Q: The target is the putative gypsy-type transposase domain-containing protein of Ensete ventricosum.

Target sequence: MTGADTKALQALEAMKSHHDFDSTVCLESLGSVRKRFSIPSEYVLHAPRSGQQPYHPSPGGFGICIDALEAGLRFPLHPVIRECLNWWRVSPSQIAPNSWRYIITFLGEFEHLRVELDEANDRRASVEADLEKARSESASLESQLADLRERLGDSEGQLRSARAQVRQMETELLDLARSKEALREDLPKRVVKKYKESPRFEMGLVRMGRVSLAYGYQLALA

Starting binder: DDDDDDDDDAAREMFTAIVMIANDDVDDDERRRYLSKTRRLLIYMTGGDGFLSSSSDDDDVIFIRR

Predicted starting complex, target first:
């Protein structure tokens, strides 16, 4: 056996030890896994049996890597995830842990976008309702303004008419006062003139003349 | 080169597939047509050989059933 052969064997053993070192991770206790990942009690957990592979058939179940749970996989499986698996015709154990991270992230993103869309639609509906209310109130106020303007115009017209009537009455009163004053001055003159032209007045002048003549005859006899 | 473009395409297809399944407004025929075309996504998710190899899951595994 040569020294080169010994070195070759040592290098081979070192390579084998390195590979063994990489695979030293142990399975957590099942109780710890259930608690850590909030697995509901209706799910039965068990450790792999000797030689059992993650894709190995198990009655009513499947194997799953802890890395998939760390990537975000939880139970019960979301209905969307179940539908995806049905469409793709794959078992959950066939999905790589990194792929679970993408699936869970995208499901979360879709849910977030749906919530945002719903909130935006609610805001839009609220603003539309407020706008309709404001339009209705504006139309009501415009109608009230039109009515008030009409009523104001009617009242102004009535006031102008009433003032015109007062002016006419004042003119008539002034004219009547002038007519009354003219009659008060002129009426006595007309009555005296008519009396002086009357038979009674002429008769009075005749009688007065007779008395004067009779008195003159009496003075001449004496 | 780190394969960022292929990951982006696969991610886009994953998101679209999820939307097609989750969106109730999508017609079943449209959903079927789209999902039948997601071969690239399936290859990406299974690593290209049709099964997750046992060597890629040498880490901790549990079995779960209801």
């Amino acid at each position: 056996m040569t020294g080169a052969d010994t070195k070759a064997l040592q290098a081979l053993e070192a390579m084998k030890s390195h590979h063994d070192f990489d695979s030293t991770v142990c399975l957590e206790s099942l109780g710890s896994v259930r608690k850590r990942f909030s697995i509901p009690s209706e799910y039965v957990l068990h450790a792999p049996r000797s030689g059992q592979q993650p894709y190995h058939p198990s009655p009513g179940g499947f194997g799953i890597c802890i890395d998939a749970l760390e990537a975000g996989l939880r139970f019960p499986l979301h209905p969307v995830i179940r539908e995806c698996l049905n469409w793709w015709r794959v078992s959950p154990s066939q999905i790589a842990p990194n792929s679970w991270r993408y699936i869970i992230t995208f499901l979360g993103e879709f849910e977030h976008l749906r919530v945002e869309l719903d909130e935006a639609n609610d805001r839009r509906a609220s603003v539309e309702a407020d706008l309709e209310k404001a339009r209705s109130e504006s139309a009501s106020l415009e109608s009230q303004l039109a009515d008030l303007r009409e009523r104001l115009g009617d009242s102004e017209g009535q006031l102008r008419s009433a003032r015109a009537q007062v002016r006419q009455m004042e003119t008539e009163l002034l004219d009547l006062a002038r007519s009354k004053e003219a009659l008060r001055e002129d009426l006595p003159k007309r009555v005296v003139k008519k009396y002086k032209e009357s038979p009674r007045f002429e008769m009075g002048l005749v009688r007065m003349g007779r008395v004067s003549l009779a008195y003159g005859y009496q003075l001449a006899l004496a | 080169d780190d394969d960022d473009d292929d990951d982006d395409d696969a991610a886009r297809e994953m998101f679209t597939a999820i939307v097609m399944i989750a969106n109730d407004d999508v017609d079943d025929d449209e959903r079927r047509r789209y999902l039948s075309k997601t071969r690239r996504l399936l290859i990406y998710m299974t690593g290209g050989d049709g099964f997750l190899s046992s060597s890629s899951d040498d880490d901790d595994v549990i079995f779960i059933r209801r």

A: Every structure and outcome here is a computed prediction, with no laboratory measurement behind it.

Q: Suppose T38W+M45Q+T46Q is introduced into the binder. What happens to its binding?

A: It is predicted to weaken, so the starting design remains the parent, the one that receives further mutations. Binder M45 normally rests against target W88 and S99, while T38 and T46 only graze the target. The mutant has no reliable pose, so lost hydrophobic contact is just one possible cause.

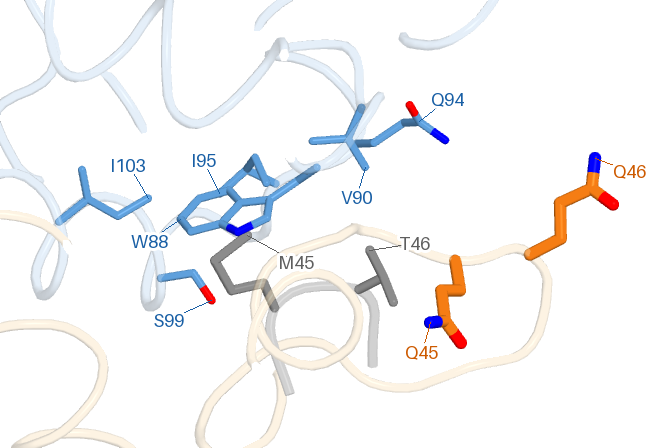
M45Q and T46Q overlaid on the parent's pose, with old side chains gray, new ones orange and target residues, including W88, Q94 and S99, blue. Throughout, dashed lines are the polar contacts of just the one model drawn; the discussion ignores those that don't recur across predictions.

Q: Is M14Q+L42H a weaker or stronger partner for the target?

A: Weaker, the prediction suggests. In the parent, M14 meets target Y102 and F106, and L42 meets target W88. The mutant cannot be placed with confidence, but more polar side chains plausibly suit these aromatic surfaces less well.

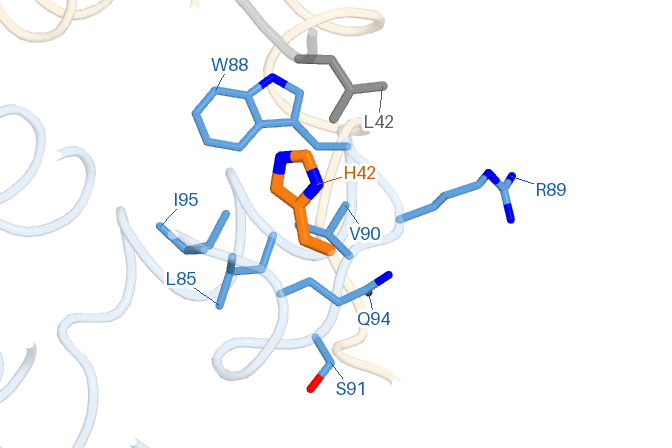
L42H overlaid on the parent's pose near target W88, V90 and I95.

Q: Relative to the parent, is D59S+F63W a tighter or looser binder?

A: It is predicted to be far tighter, and becomes the parent. Binder D59 sits close to target D67, and serine replaces that like-charge pairing with a hydrogen bond. In the binder's strand, W63 keeps the backbone bond to target H46, and its larger ring reaches H56, G60 and G61 while leaving other neighbours. The pose also shifts, bringing binder F15 against target L113, and neither mutation can take sole credit.

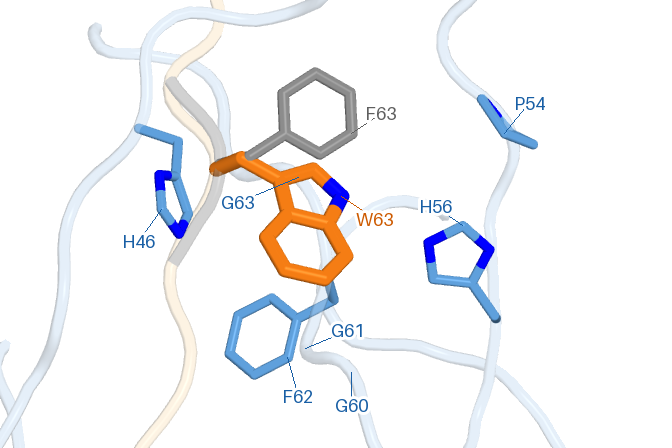
F63W among target H46, H56, G60, G61 and F62.

Q: Does A11I+I21E show enhanced affinity over this parent?

A: No, its predicted affinity is greatly diminished. In the parent's first helix, A11 touches target F106, and I21 lies against target V80 and E83. No dependable pose emerges for the mutant. Glutamate may be repelled by E83, and isoleucine may crowd a spot that fits alanine.

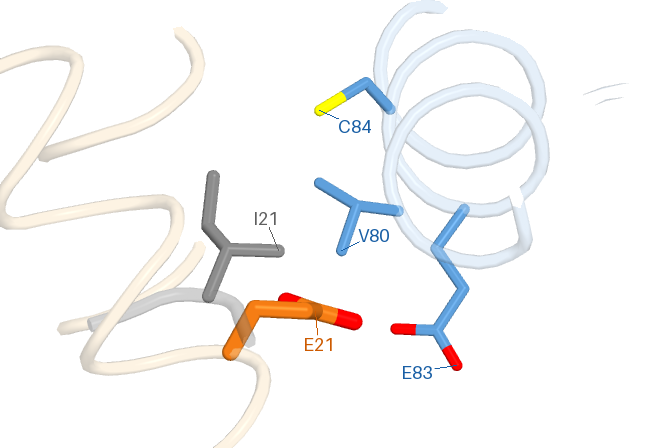
I21E beside target V80, E83 and C84.

Q: Tell me whether I62A+W63D+R65S affects binding.

A: It seems to: modelled binding weakens sharply. In the parent, these strand residues make backbone hydrogen bonds with target I64, H46 and V44, respectively, while their side chains cover nearby surface, including target L30 and F62. The mutant's placement is uncertain, but backbone pairing may be insufficient once those side chains shrink.

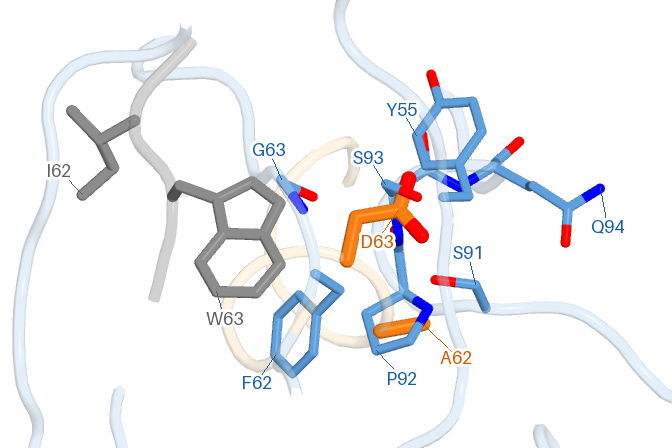
W63D and I62A overlaid on the parent's pose, with target Y55, F62 and G63.

Q: Would M14E+R32I+L52S hurt how the binder sticks?

A: Yes, it's predicted to hurt badly. The parent's M14, R32 and L52 contact target F106, W87 and Q94, respectively. A charge beside F106 could be costly, but the mutant has no trustworthy pose, and the three effects cannot be separated.

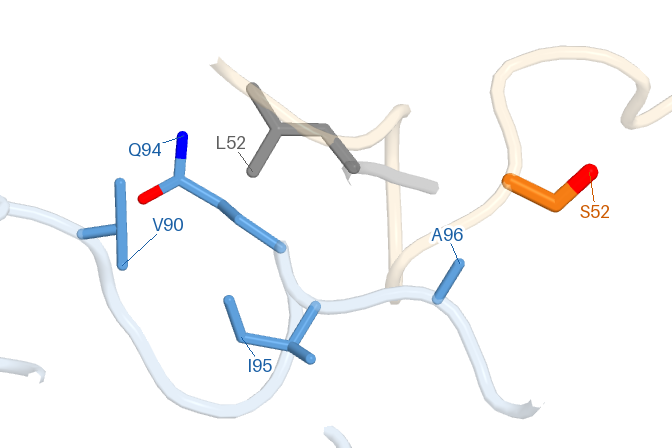
L52S overlaid on the parent's pose near target Q94, I95 and A96.

Q: Suppose the binder gets S36D+S53R+D60P. What happens?

A: Binding is expected to improve, and this mutant becomes the parent. In the binder's loop, R53 keeps serine's backbone bond to target Q94, while its long side chain hydrogen-bonds to target Y55 and lies along C65, I95 and A96. Binder D36 retains a hydrogen bond to target W87 and adds packing there. Binder P60 keeps the backbone bond to target I66, touches C26 and may stiffen the approach to the strand. Any of the three could contribute.

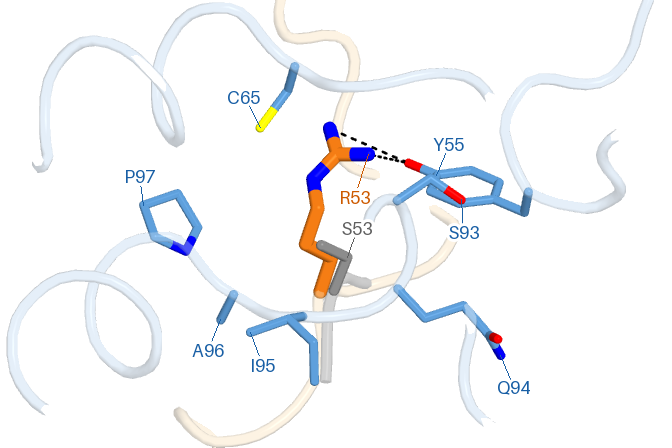
S53R among target Y55, C65, Q94, I95 and A96.

Q: Does V61I+R65E make a weaker or stronger partner?

A: Apparently neither, as modelled, so the parent stays. Binder I61 touches the same target residues as valine, including P54 and C65, so its extra carbon seems to add little. Binder E65 keeps the backbone bond to target V44 and gains a hydrogen bond to H46, which may explain why the charge reversal is tolerated.

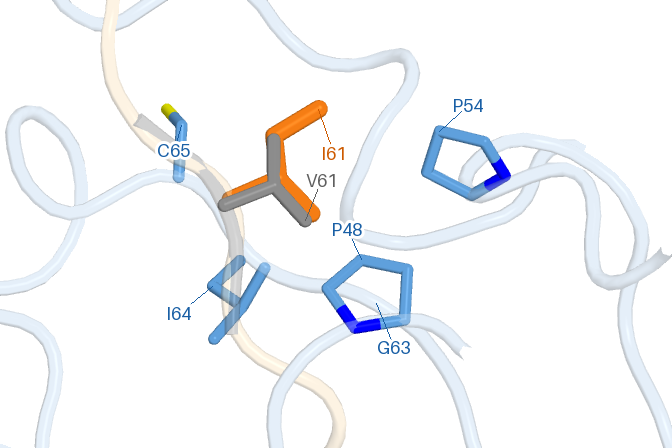
V61I beside target P54, G63, I64 and C65.

Q: Is M14D+R65Q tighter or looser than the parent?

A: Looser, by prediction. Binder position 14 loses target F106 and finds no steady replacement, and neighbouring helix contacts rearrange. Binder Q65 preserves the backbone bond to target V44. That makes the short, charged aspartate the likelier culprit, though it is not tested alone.

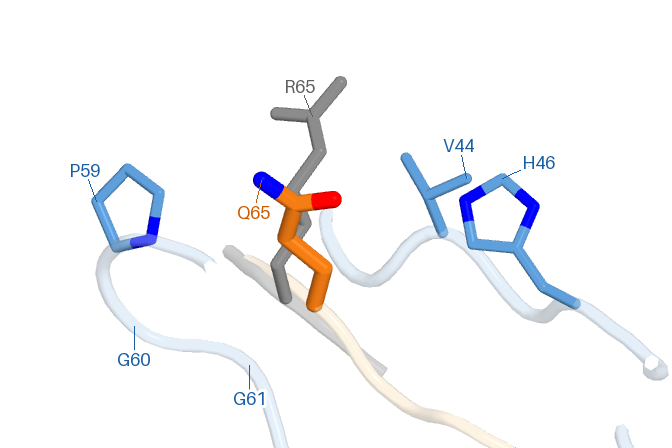
R65Q near target V44, H46, G60 and G61.

Q: Does M14L+V19A+V61I show enhanced affinity?

A: No, computed affinity is comparable, and the parent stays. Binder L14 reaches target Y102 as well as F106, consistent with a preference for nonpolar side chains here. The binder's smaller A19 still reaches target F110, and I61 keeps valine's neighbours. Binder F15 gains target F106 as A11 loses it, suggesting that hydrophobic contact is merely redistributed.

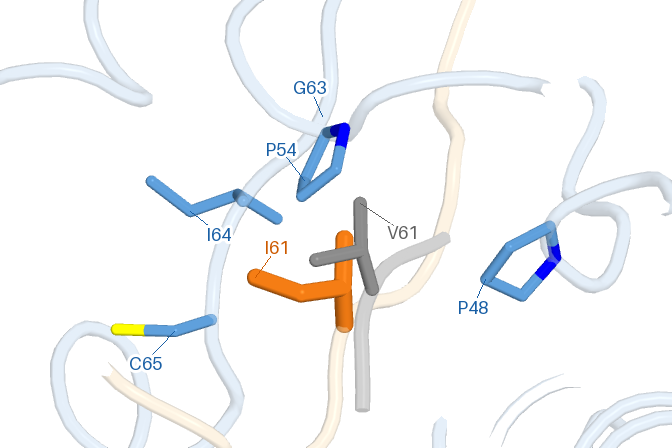
V61I with target P48, P54 and C65.

Q: Tell me whether M14L+R66Q affects binding.

A: It isn't predicted to, so the parent is kept. Binder L14 again meets target Y102 and F106. Binder Q66 gives up the salt bridge to target E42 but still leans on Y43. The effects may be small or may cancel.

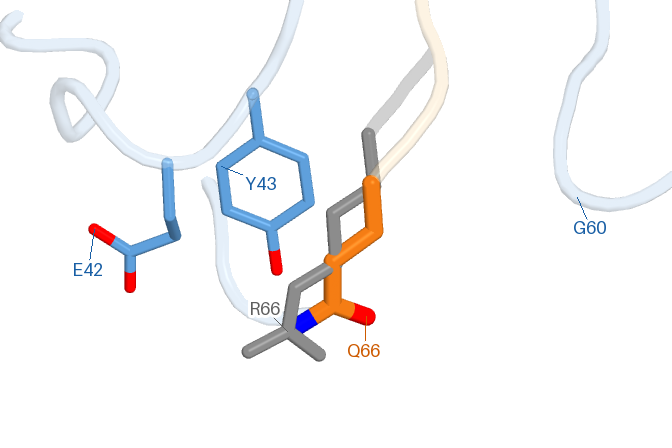
R66Q beside target E42, Y43 and G60.

Q: Would I21V+R32K+R65E hurt how the binder sticks?

A: No real effect is expected, and it is not carried forward. Binder V21 and K32 preserve the character of the originals and still meet target V80 and W87, respectively. Binder E65 holds its backbone bond to target V44 and forms a salt bridge with R49, without an evident net benefit.

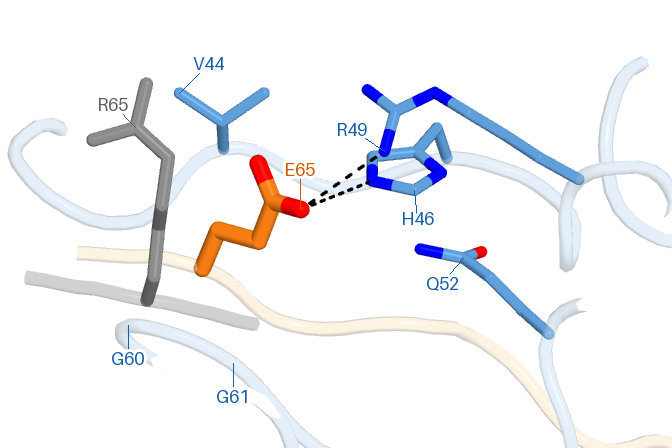
R65E near target V44, R49, G60 and G61.

Q: Suppose V19E+T38Y+F51L goes in. What happens to binding?

A: Little change is predicted, so the parent stands. Binder E19 still touches target F110 despite its charge, and Y38 settles against target C84 and W88, which threonine only brushes. Binder L51 retains the contacts with target W88 and I95 and the backbone bonds to A96 and S99, so a ring seems unnecessary there. Elsewhere, binder R66 loses its salt bridge to target E42.

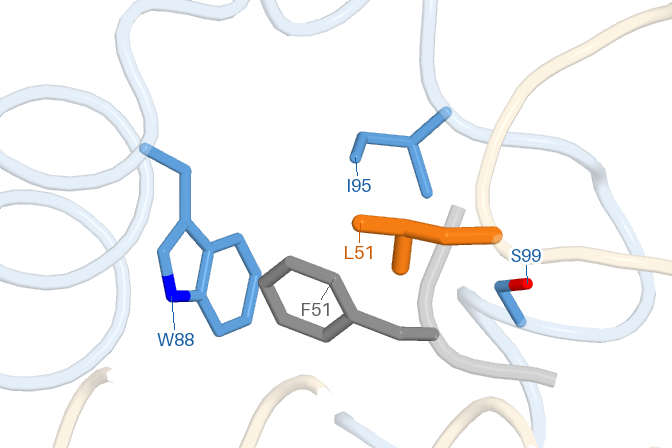
F51L beside target W88, I95 and S99.

Q: Is V19A+R66Q a weaker or stronger partner?

A: Neither, according to the prediction. Binder A19 maintains contact with target F110, and Q66 stays against target Y43 without the E42 salt bridge, which again looks dispensable.

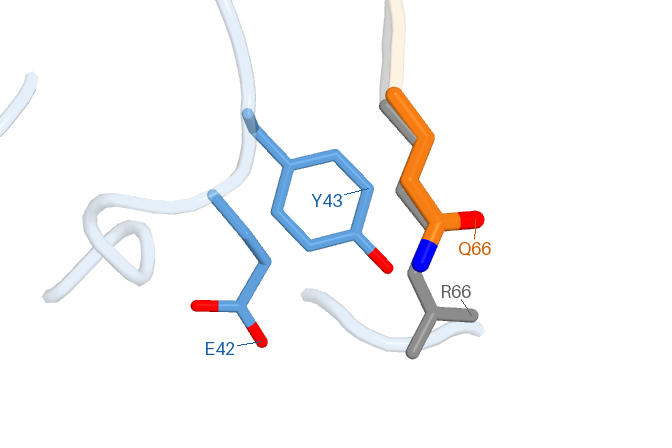
R66Q next to target E42 and Y43.

Q: Relative to the parent, is D36F+I62Y+W63T tighter or looser?

A: It is expected to be much looser. In the parent, D36 hydrogen-bonds to target W87, I62 nestles against target L30 and I64, and W63 spreads over target H46, Q52 and F62. Phenylalanine cannot make that side-chain bond, tyrosine may be too bulky, and threonine covers far less surface. These remain inferences, since the mutant has no convincing pose.

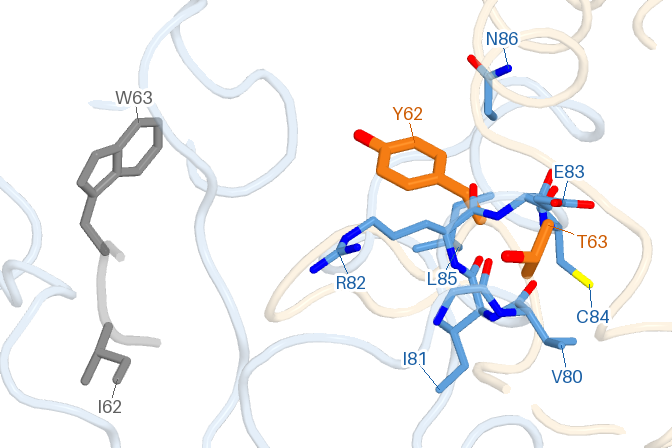
W63T and I62Y overlaid on the parent's pose, with target V80, E83 and C84.

Q: Which design is best overall?

A: The best carries D59S+F63W and S36D+S53R+D60P. It has a confidently modelled interface and is predicted to bind far better than the start.

Final binder: DDDDDDDDDAAREMFTAIVMIANDDVDDDERRRYLDKTRRLLIYMTGGDGFLRSSSDDSPVIWIRR

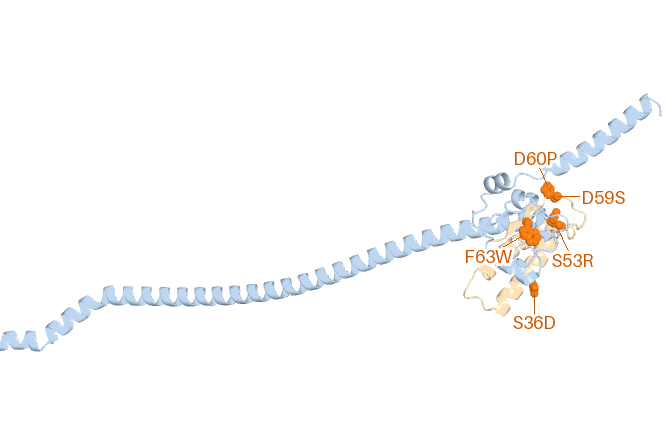
The final complex, with the target pale blue, the binder pale orange and side chains that differ from the start as orange spheres.

Q: What does this target want from a binder?

A: The predictions favor a largely nonpolar face on the binder's first helix against target V80, F106 and F110, with alanine at 11, methionine or leucine at 14, and isoleucine or valine at 21. They also favor keeping binder L42 and M45 hydrophobic near target W88 and Y102.

In the binder's loop, the favored combination is phenylalanine or leucine at 51, arginine at 53 reaching target Y55, serine at 59 beside target D67, and proline at 60. The binder's strand does best with its backbone pairing supported by its own I62, W63 and I64. Binder positions 19, 65 and 66 appear more forgiving.

Although the mutations come in groups, the predictions argue against polar residues at binder position 14, acids facing target D67 or E83, and small polar replacements for binder W63.